Client: My site features a tyrosine on a strand of the target, a YD repeat-containing protein from unclassified Prevotella.

The target sequence is: MRKVVFSILLLMSLSANAQQRQISYVETSSSGSWYHVYDTNGKKITTLAQQSVGELIGWSAEIIVTKSGSWYKILDPQGKTLKTMSEQTLGTVISVSGNTFTSRSGNWISIYDKTGRKISSRPAN

My starting minibinder, 75 residues long, is: HHIIIIIVIILHILHLIQQIRRMRKLLRRVKRHMRRNPKNPRRQRRQLRRVERDNRSQLRRSIRIHLAAIIYLLS

Predicted structure:
Amino acid sequence: MRKVVFSILLLMSLSANAQQRQISYVETSSSGSWYHVYDTNGKKITTLAQQSVGELIGWSAEIIVTKSGSWYKILDPQGKTLKTMSEQTLGTVISVSGNTFTSRSGNWISIYDKTGRKISSRPAN
Amino acid sequence: HHIIIIIVIILHILHLIQQIRRMRKLLRRVKRHMRRNPKNPRRQRRQLRRVERDNRSQLRRSIRIHLAAIIYLLS
Repeated sequence: MRKVVFSILLLMSLSANAQQRQISYVETSSSGSWYHVYDTNGKKITTLAQQSVGELIGWSAEIIVTKSGSWYKILDPQGKTLKTMSEQTLGTVISVSGNTFTSRSGNWISIYDKTGRKISSRPAN
Repeated sequence: HHIIIIIVIILHILHLIQQIRRMRKLLRRVKRHMRRNPKNPRRQRRQLRRVERDNRSQLRRSIRIHLAAIIYLLS
């Protein structure tokens, strides 16, 4: 009976998506109005409205970056806003990787974490 | 009881089959999305390969877990 209970608990754990939710792909609907976020198990995590979050700039396994007007939003895989940052501060977001994103402002390339903290910066040359 | 063990084994197999179906469905969606938005073909190929790699890695993990559980039930 212990083996059966363990096996059922394991099935429940796998069914409940107890593992870390990482982004596999973000699909833009054909109308452009919706972003469908899928995890690495092929399950949909959430759907985000373009009207609500803005234009999709990029994503990684850990974060989504959008832009609405002069404002960037850093979102978690569920679509929760982790940080809102101005384009004046960041310049242009050029890539998203892991828990970080990279921006270019003038002659500087800066790397930020998902909470908006600058990790490093270097001259673009 | 043998019937309960058999039922639990079947549940493991069904869970794995459902995971495979979801991964195939996602892959079809990704390919369709890329055909609909044909710009940046190099970036699209990287994204597709990443999805395929992620699916393969997750599936191997799931097969290992389910197989170990089935072997444990039968031991």

Consultant: That is the target's Tyr25, where the binder's two helices both make contact. Further along, they lie against a largely hydrophobic target helix. Every structure and outcome here is computed, and no experiment backs the verdicts on binding.

Client: The binder's terminal Ser75 hydrogen-bonds through its backbone to target Lys3. How is binding affected by Ser75→Trp?

Consultant: It isn't, really, in the prediction. Tryptophan only grazes Lys3, so its large ring apparently finds little to cover. The starting design remains the current lead.

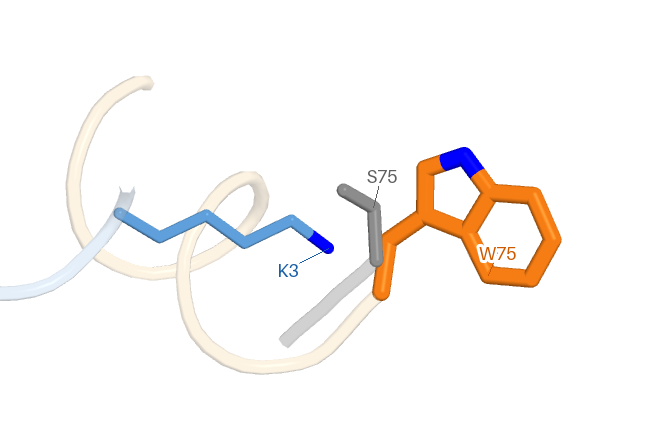
Ser75→Trp beside target Lys3, with the old side chain gray, the new one orange and target residues blue. Throughout, dashed lines are the polar contacts of just the one model drawn; the text follows the consensus of the predictions, so the two can differ.

Client: Evaluate Met23→Glu + Leu26→Phe + Tyr72→Leu. On the target, Met23 touches Asn41, Leu26 touches Tyr38 and Gly42, and Tyr72 touches Lys3 and Phe6.

Consultant: Predicted affinity decreases sharply. No reliable bound arrangement emerges, and with three simultaneous changes, none can be singled out.

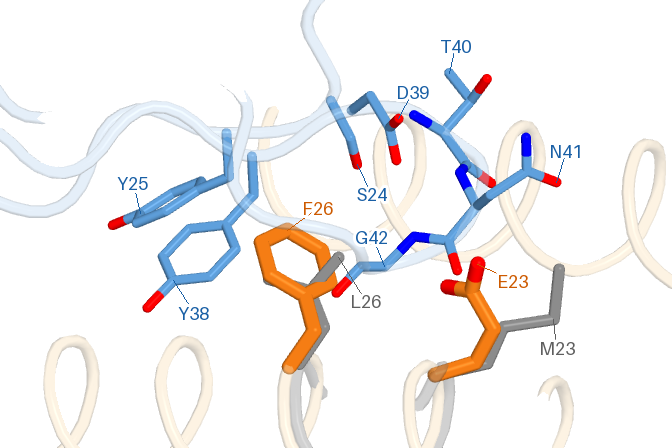
Leu26→Phe and Met23→Glu, laid onto the earlier design's pose, near target Tyr25, Tyr38, Asn41 and Gly42.

Client: State how Arg50→Met alters the interaction. This second-helix arginine only brushes target Ile23, Trp59, Ser60 and Ala61.

Consultant: The modelled interaction is greatly diminished, and the binder's placement becomes uncertain. Such faint contacts don't explain the loss.

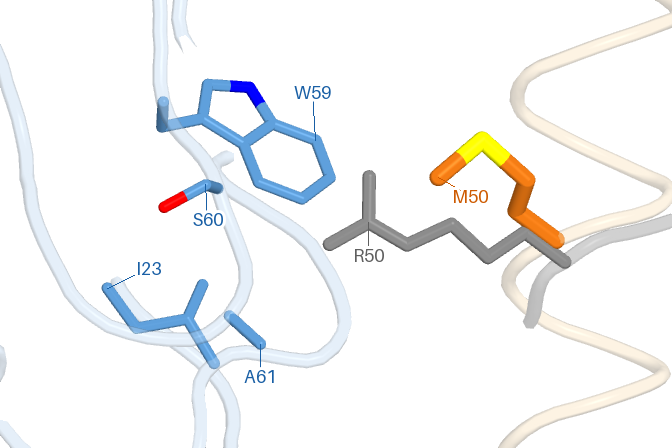
Arg50→Met near target Ile23, Trp59, Ser60 and Ala61.

Client: Say what Gln58→Thr does. The glutamine rests against target Asn41 and hydrogen-bonds to it.

Consultant: It tightens the predicted interaction, and this candidate becomes the current lead. Threonine makes only light contact with target Thr40 and Asn41, so the gain has no obvious source. Perhaps a shorter side chain lets the helix settle more comfortably against that loop.

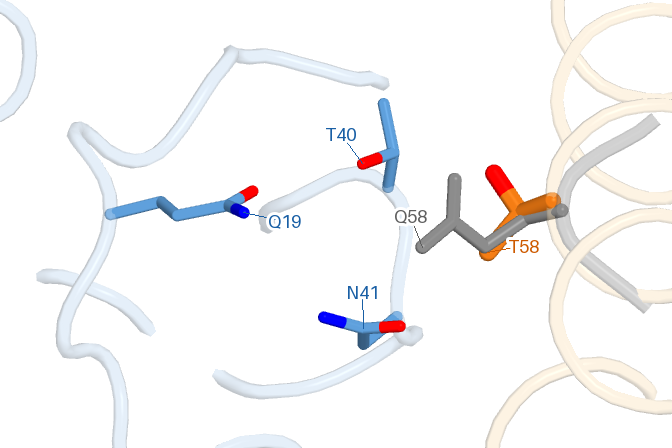
Gln58→Thr near target Gln19, Thr40 and Asn41.

Client: Keeping Thr58, how is binding affected by Val51→Ser? The valine sits against target Tyr25.

Consultant: Very negatively, by prediction, with no dependable pose. Valine's methyl groups suit an aromatic ring, whereas a small, polar serine probably leaves it poorly covered.

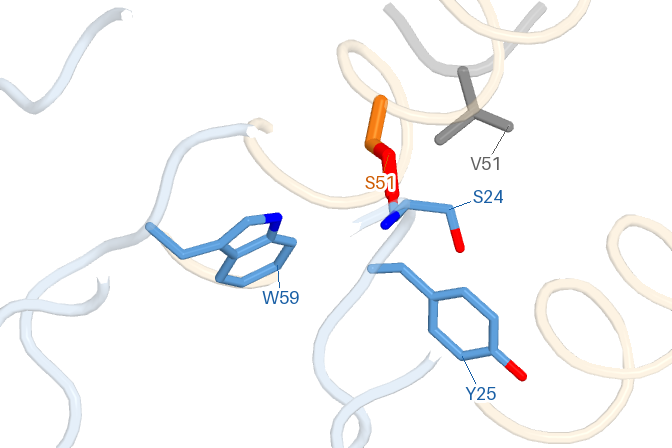
Val51→Ser near target Ser24, Tyr25 and Trp59.

Client: In the current lead, Arg29 forms a salt bridge with target Glu27, and both leans on and hydrogen-bonds to target Tyr38. Evaluate Arg29→Met.

Consultant: Computed affinity decreases steeply, and the complex has no convincing geometry. Methionine can mimic arginine's hydrocarbon stem but lacks the charged, hydrogen-bonding tip, which is likely what this spot needs.

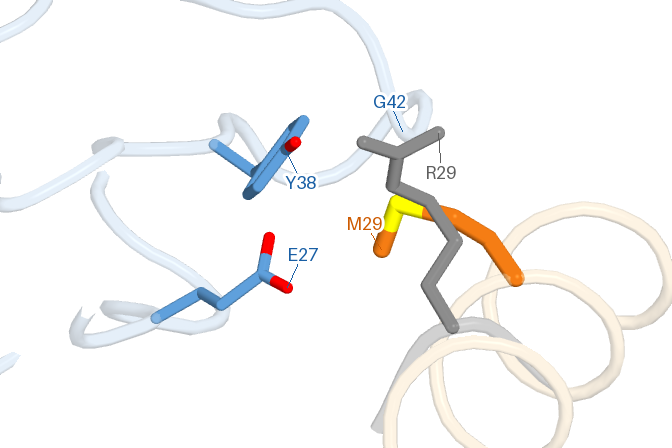
Arg29→Met near target Glu27, Tyr38 and Gly42.

Client: State how Arg36→Lys + Tyr72→Phe + Leu73→Phe alters things. Arg36 also pairs with target Glu27. Along the target helix, Tyr72 touches Lys3 and Phe6, and Leu73 touches Lys3, Val4 and Ser7.

Consultant: The predicted interaction is much diminished. Lys36 holds no lasting contact, Phe72 keeps only Phe6, and Phe73 loses Ser7. The binder's Val8, Gln47 and Asp54 also let go of target Ile8, Trp59 and Thr40, respectively. These conservative-looking changes seem to disturb the fit at both ends, though their individual shares are unknown.

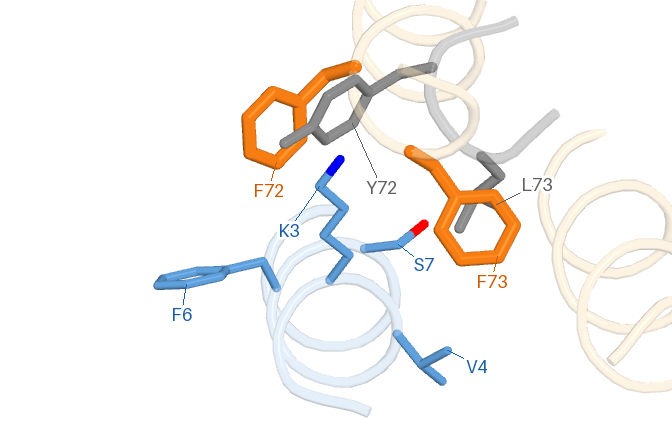
Leu73→Phe and Tyr72→Phe near target Lys3, Val4, Phe6 and Ser7.

Client: Say what His66→Tyr does. The histidine lies against Leu14 on the target helix.

Consultant: It loosens the modelled interaction drastically, leaving no trustworthy pose. The longer ring may not fit between the helices.

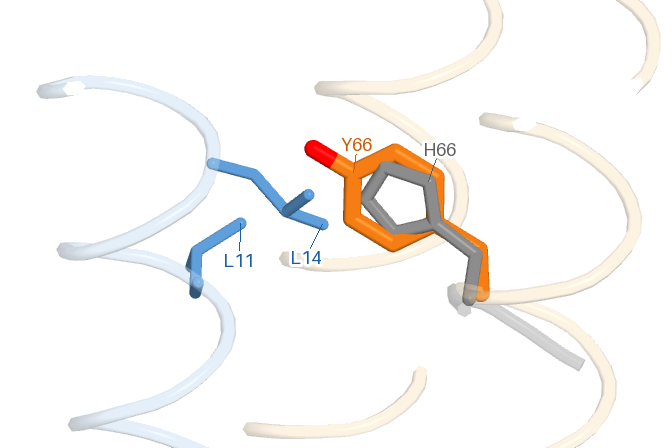
His66→Tyr near target Leu11 and Leu14.

Client: How is binding affected by Met34→Gln? The methionine hardly reaches target Tyr25.

Consultant: Positively, in the prediction, so Gln34 joins Thr58 in the current lead. Glutamine is just as marginal a neighbor of Tyr25, and contacts don't account for the gain. A neutral polar group may simply suit the rim of the interface.

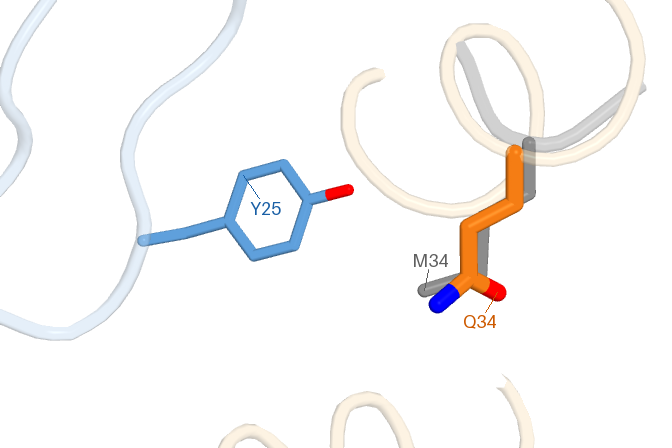
Gln replacing Met34 beside target Tyr25.

Client: Evaluate Arg29→Asn. The arginine still engages target Glu27 and Tyr38.

Consultant: Expected affinity decreases heavily, with no settled binding mode. Asparagine can hydrogen-bond, but it is short and uncharged. Taken with methionine, this suggests that neither length nor polarity alone replaces arginine.

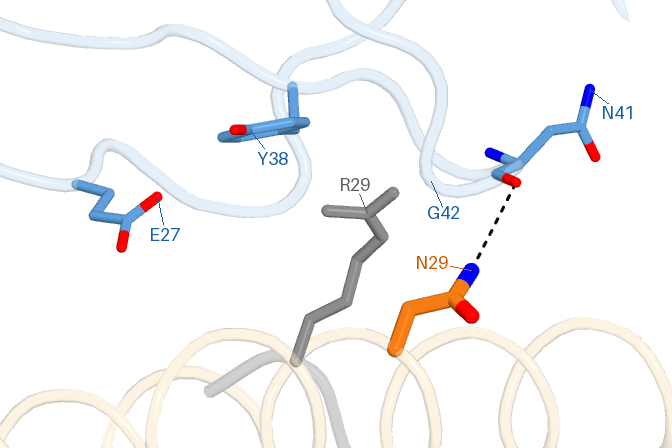
Arg29→Asn near target Glu27, Tyr38, Asn41 and Gly42.

Client: State how His66→Ala alters the interaction. In the current lead, the histidine only skims target Leu11 and Leu14.

Consultant: It is predicted to be severely diminished, and the binder finds no clear position. Since both a larger and a smaller residue fare badly, histidine's particular size or polarity may matter, although its light contacts don't show why.

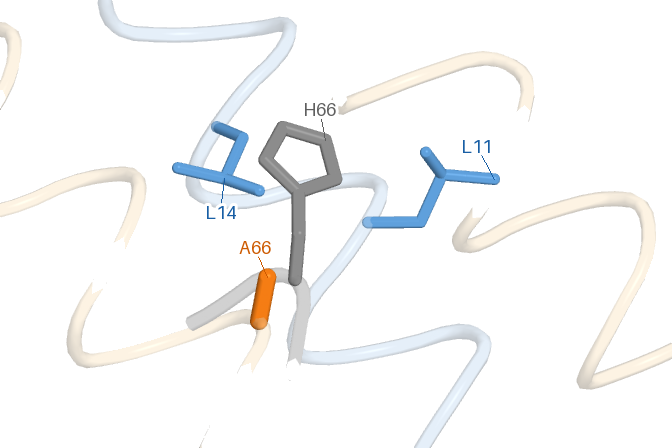
His66→Ala near target Leu11 and Leu14.

Client: Say what Arg61→Lys does. The arginine hydrogen-bonds to target Gln19.

Consultant: Nothing notable; the predicted interaction holds. Lysine has no persistent partner on the target, so that hydrogen bond looks dispensable. With nothing gained, the current lead keeps Arg61.

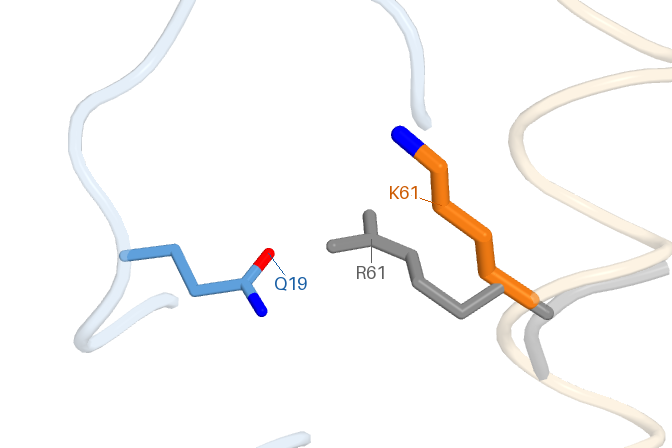
Arg61→Lys beside target Gln19.

Client: How is binding affected by His33→Asn? The histidine nestles against target Tyr25, Glu27 and Thr28, hydrogen-bonding to Tyr25 and the Thr28 backbone.

Consultant: Negatively, as modelled, though less severely than with the Arg29 changes. Asparagine preserves both hydrogen bonds and the Tyr25 contact, but stops packing against Glu27 and Thr28. The binder's Thr58 also loses the hydrogen bond it has in this lead to the target's Thr40 backbone, and its contact with Asn41. Histidine's ring probably fills space that an amide cannot.

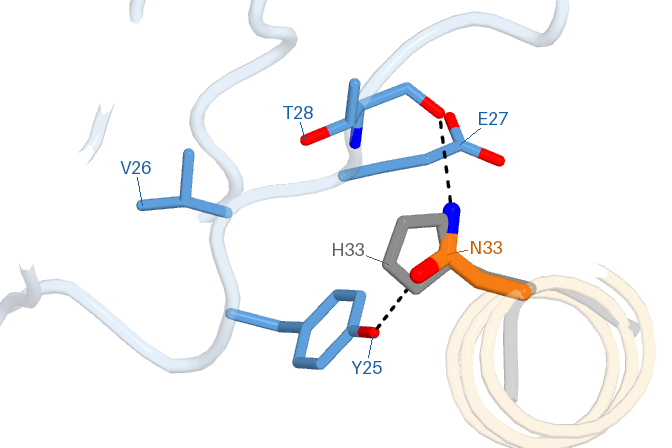
His33→Asn near target Tyr25, Val26, Glu27 and Thr28.

Client: Evaluate Leu26→Phe + Arg43→Gln + Gln47→Asn. Leu26 covers target Tyr38 and Gly42, Arg43 has no regular target contact, and Gln47 meets target Tyr25 and Trp59.

Consultant: Predicted affinity increases, and all three enter the current lead. Phe26 keeps leucine's partners and adds target Ser24 and Tyr25. Asn47 retains both aromatic neighbors, Gln43 stays free, and the binder's Gln19 loses its hydrogen bond to target Asn41. A ring spanning two tyrosines is a plausible reason, but this candidate doesn't isolate it. Phe26 also appeared in the earlier unfavorable trio, so its company evidently matters.

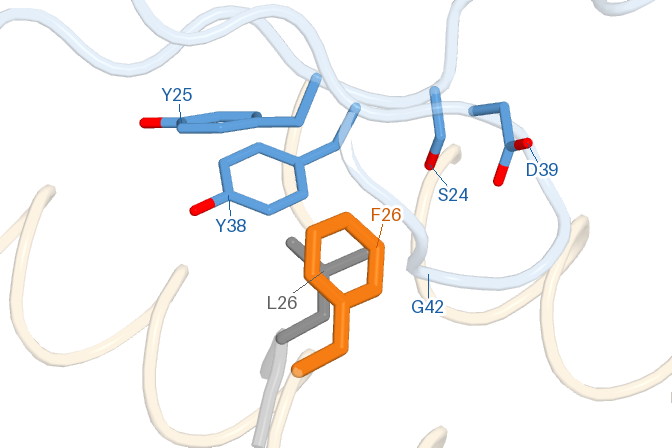
Leu26→Phe near target Ser24, Tyr25, Tyr38, Asp39 and Gly42.

Client: State how His15→Gln + Met23→Ala + Phe26→Leu alters things. His15 lies against target Leu11 and Leu14 and hydrogen-bonds to target Ser15. Met23 touches target Asn41, and Phe26 has the partners you just described.

Consultant: The computed interaction is greatly diminished, with no credible docking. All three side chains shrink, which may strip too much packing from the first helix. Earlier leads managed with Leu26, so I wouldn't blame that reversal alone.

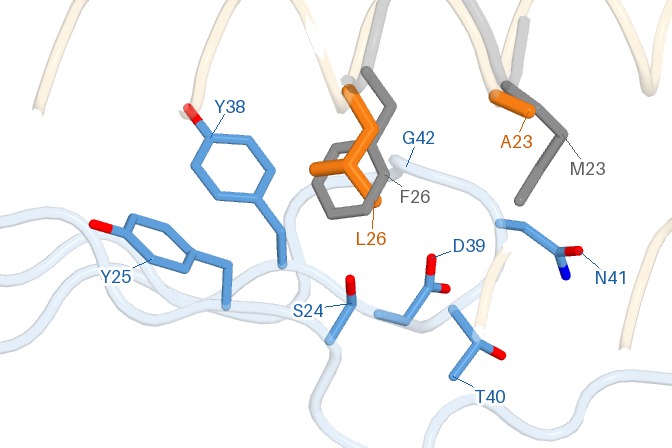
Phe26→Leu and Met23→Ala near target Tyr25, Tyr38, Asn41 and Gly42.

Client: Say what Arg50→Met does in this lead, where the arginine merely grazes target Trp59.

Consultant: It loosens the predicted interaction greatly, and again the pose is unresolved. The same result in two backgrounds suggests a role that the target contacts don't reveal, perhaps in supporting the binder's own structure.

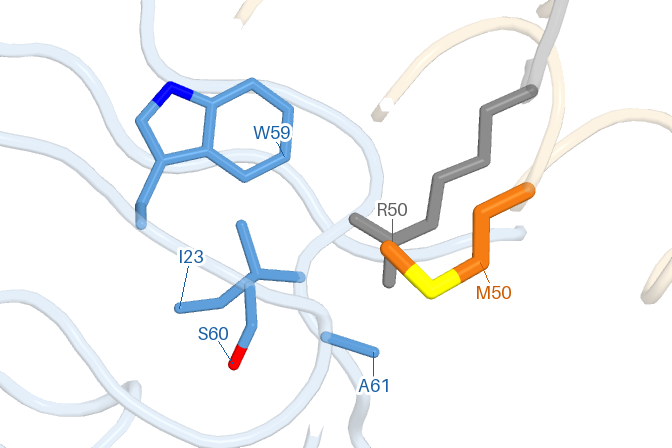
Arg50→Met near target Ile23, Trp59, Ser60 and Ala61.

Client: How is binding affected by Leu73→Gln? The leucine still sits against target Lys3, Val4 and Ser7.

Consultant: Very negatively, according to the prediction. Glutamine keeps Lys3 and makes a hydrogen bond to Ser7, but loses Val4. The binder's Val8 also parts from target Ile8, and its Ser75 no longer bonds to Lys3. A new hydrogen bond seems a poor trade for snug hydrophobic packing here.

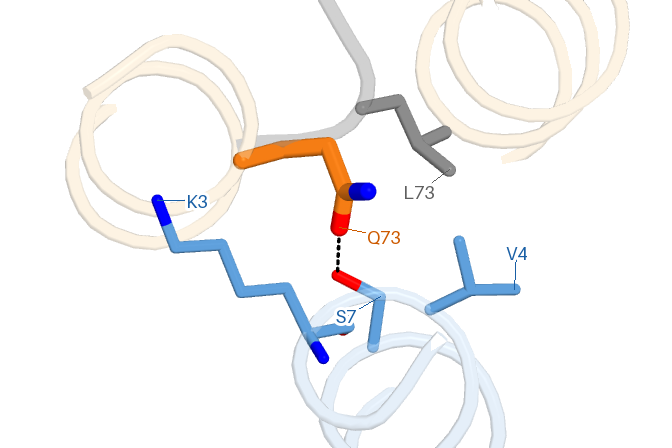
Leu73→Gln near target Lys3, Val4 and Ser7.

Client: Evaluate Phe26→Met. The ring touches target Ser24, Tyr25, Tyr38 and Gly42.

Consultant: Modelled affinity decreases sharply. Methionine keeps the other partners but misses Tyr25, and a restored hydrogen bond from the binder's Gln19 to target Asn41 doesn't compensate. This single change shows that phenylalanine is favored over methionine in this lead, probably because a rigid, broad ring reaches both tyrosines.

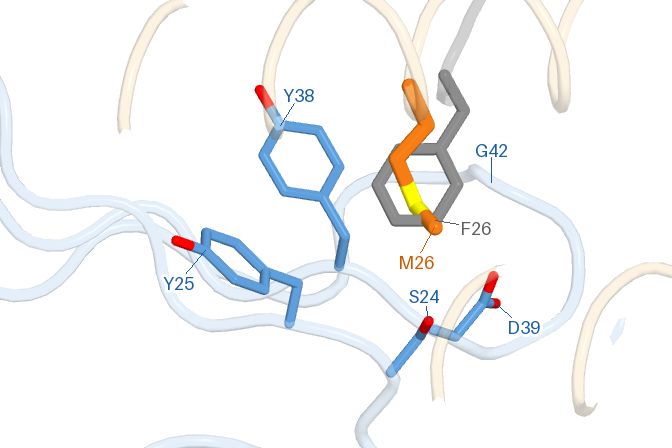
Phe26→Met near target Ser24, Tyr25, Tyr38, Asp39 and Gly42.

Client: State how Gln34→Lys alters the interaction. The glutamine is only in glancing contact with target Tyr25.

Consultant: The expected interaction is strongly diminished, and no firm pose remains. Contacts offer little explanation. Methionine and glutamine are both neutral, so another positive charge on an already arginine-rich binder may be the trouble.

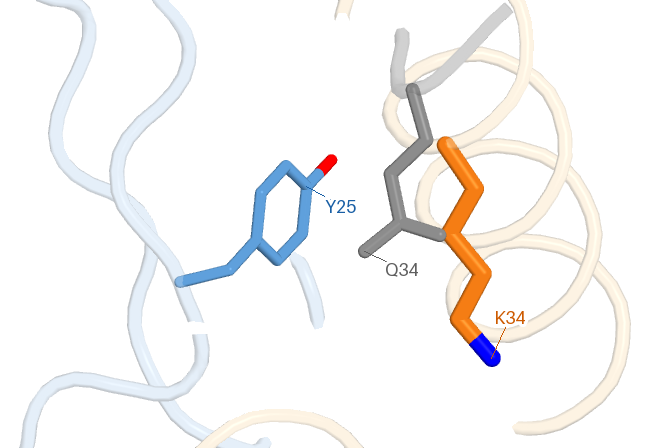
Gln34→Lys beside target Tyr25.

Client: Which design comes out best overall?

Consultant: The current lead, carrying Leu26→Phe + Met34→Gln + Arg43→Gln + Gln47→Asn + Gln58→Thr. It is predicted to bind far better than the start, with a confidently modelled interface.

Its sequence is: HHIIIIIVIILHILHLIQQIRRMRKFLRRVKRHQRRNPKNPRQQRRNLRRVERDNRSTLRRSIRIHLAAIIYLLS

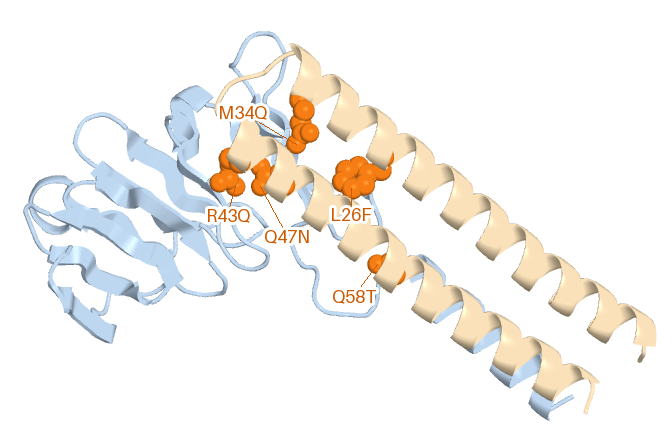
The whole final complex, with the target pale blue, the binder pale orange and side chains that differ from the start as orange spheres.

Client: So what does this target want from a binder?

Consultant: The predictions favor surrounding target Tyr25. In the binder, that means an aromatic Phe26 reaching across to target Tyr38, a nonpolar Val51, and a His33 that both packs and hydrogen-bonds, with Val30 and Asn47 completing the enclosure. Next door, they favor a long, positive Arg29 that engages target Glu27 and Tyr38 together, with Arg36 also pairing with Glu27.

Along the target helix, they favor hydrophobic packing, especially the binder's Leu73 against target Val4, and keeping the binder's His66 beside target Leu14. The binder's Ile4, Val8, Leu11, Ile65 and Tyr72 also line this face, though none is changed on its own. Toward the edges, they prefer a compact Thr58, which ends up hydrogen-bonded to the target's Thr40 backbone, and a neutral, polar Gln34. Binder positions 61 and 75 each tolerate the one substitution tried.

They argue against polar replacements for the binder's Val51 or Leu73, neutral ones for Arg29, a flexible methionine at 26 and a lysine at 34. They also warn against assuming that a lightly touching residue is free to change, since replacing the binder's Arg50 or His66 is costly every time.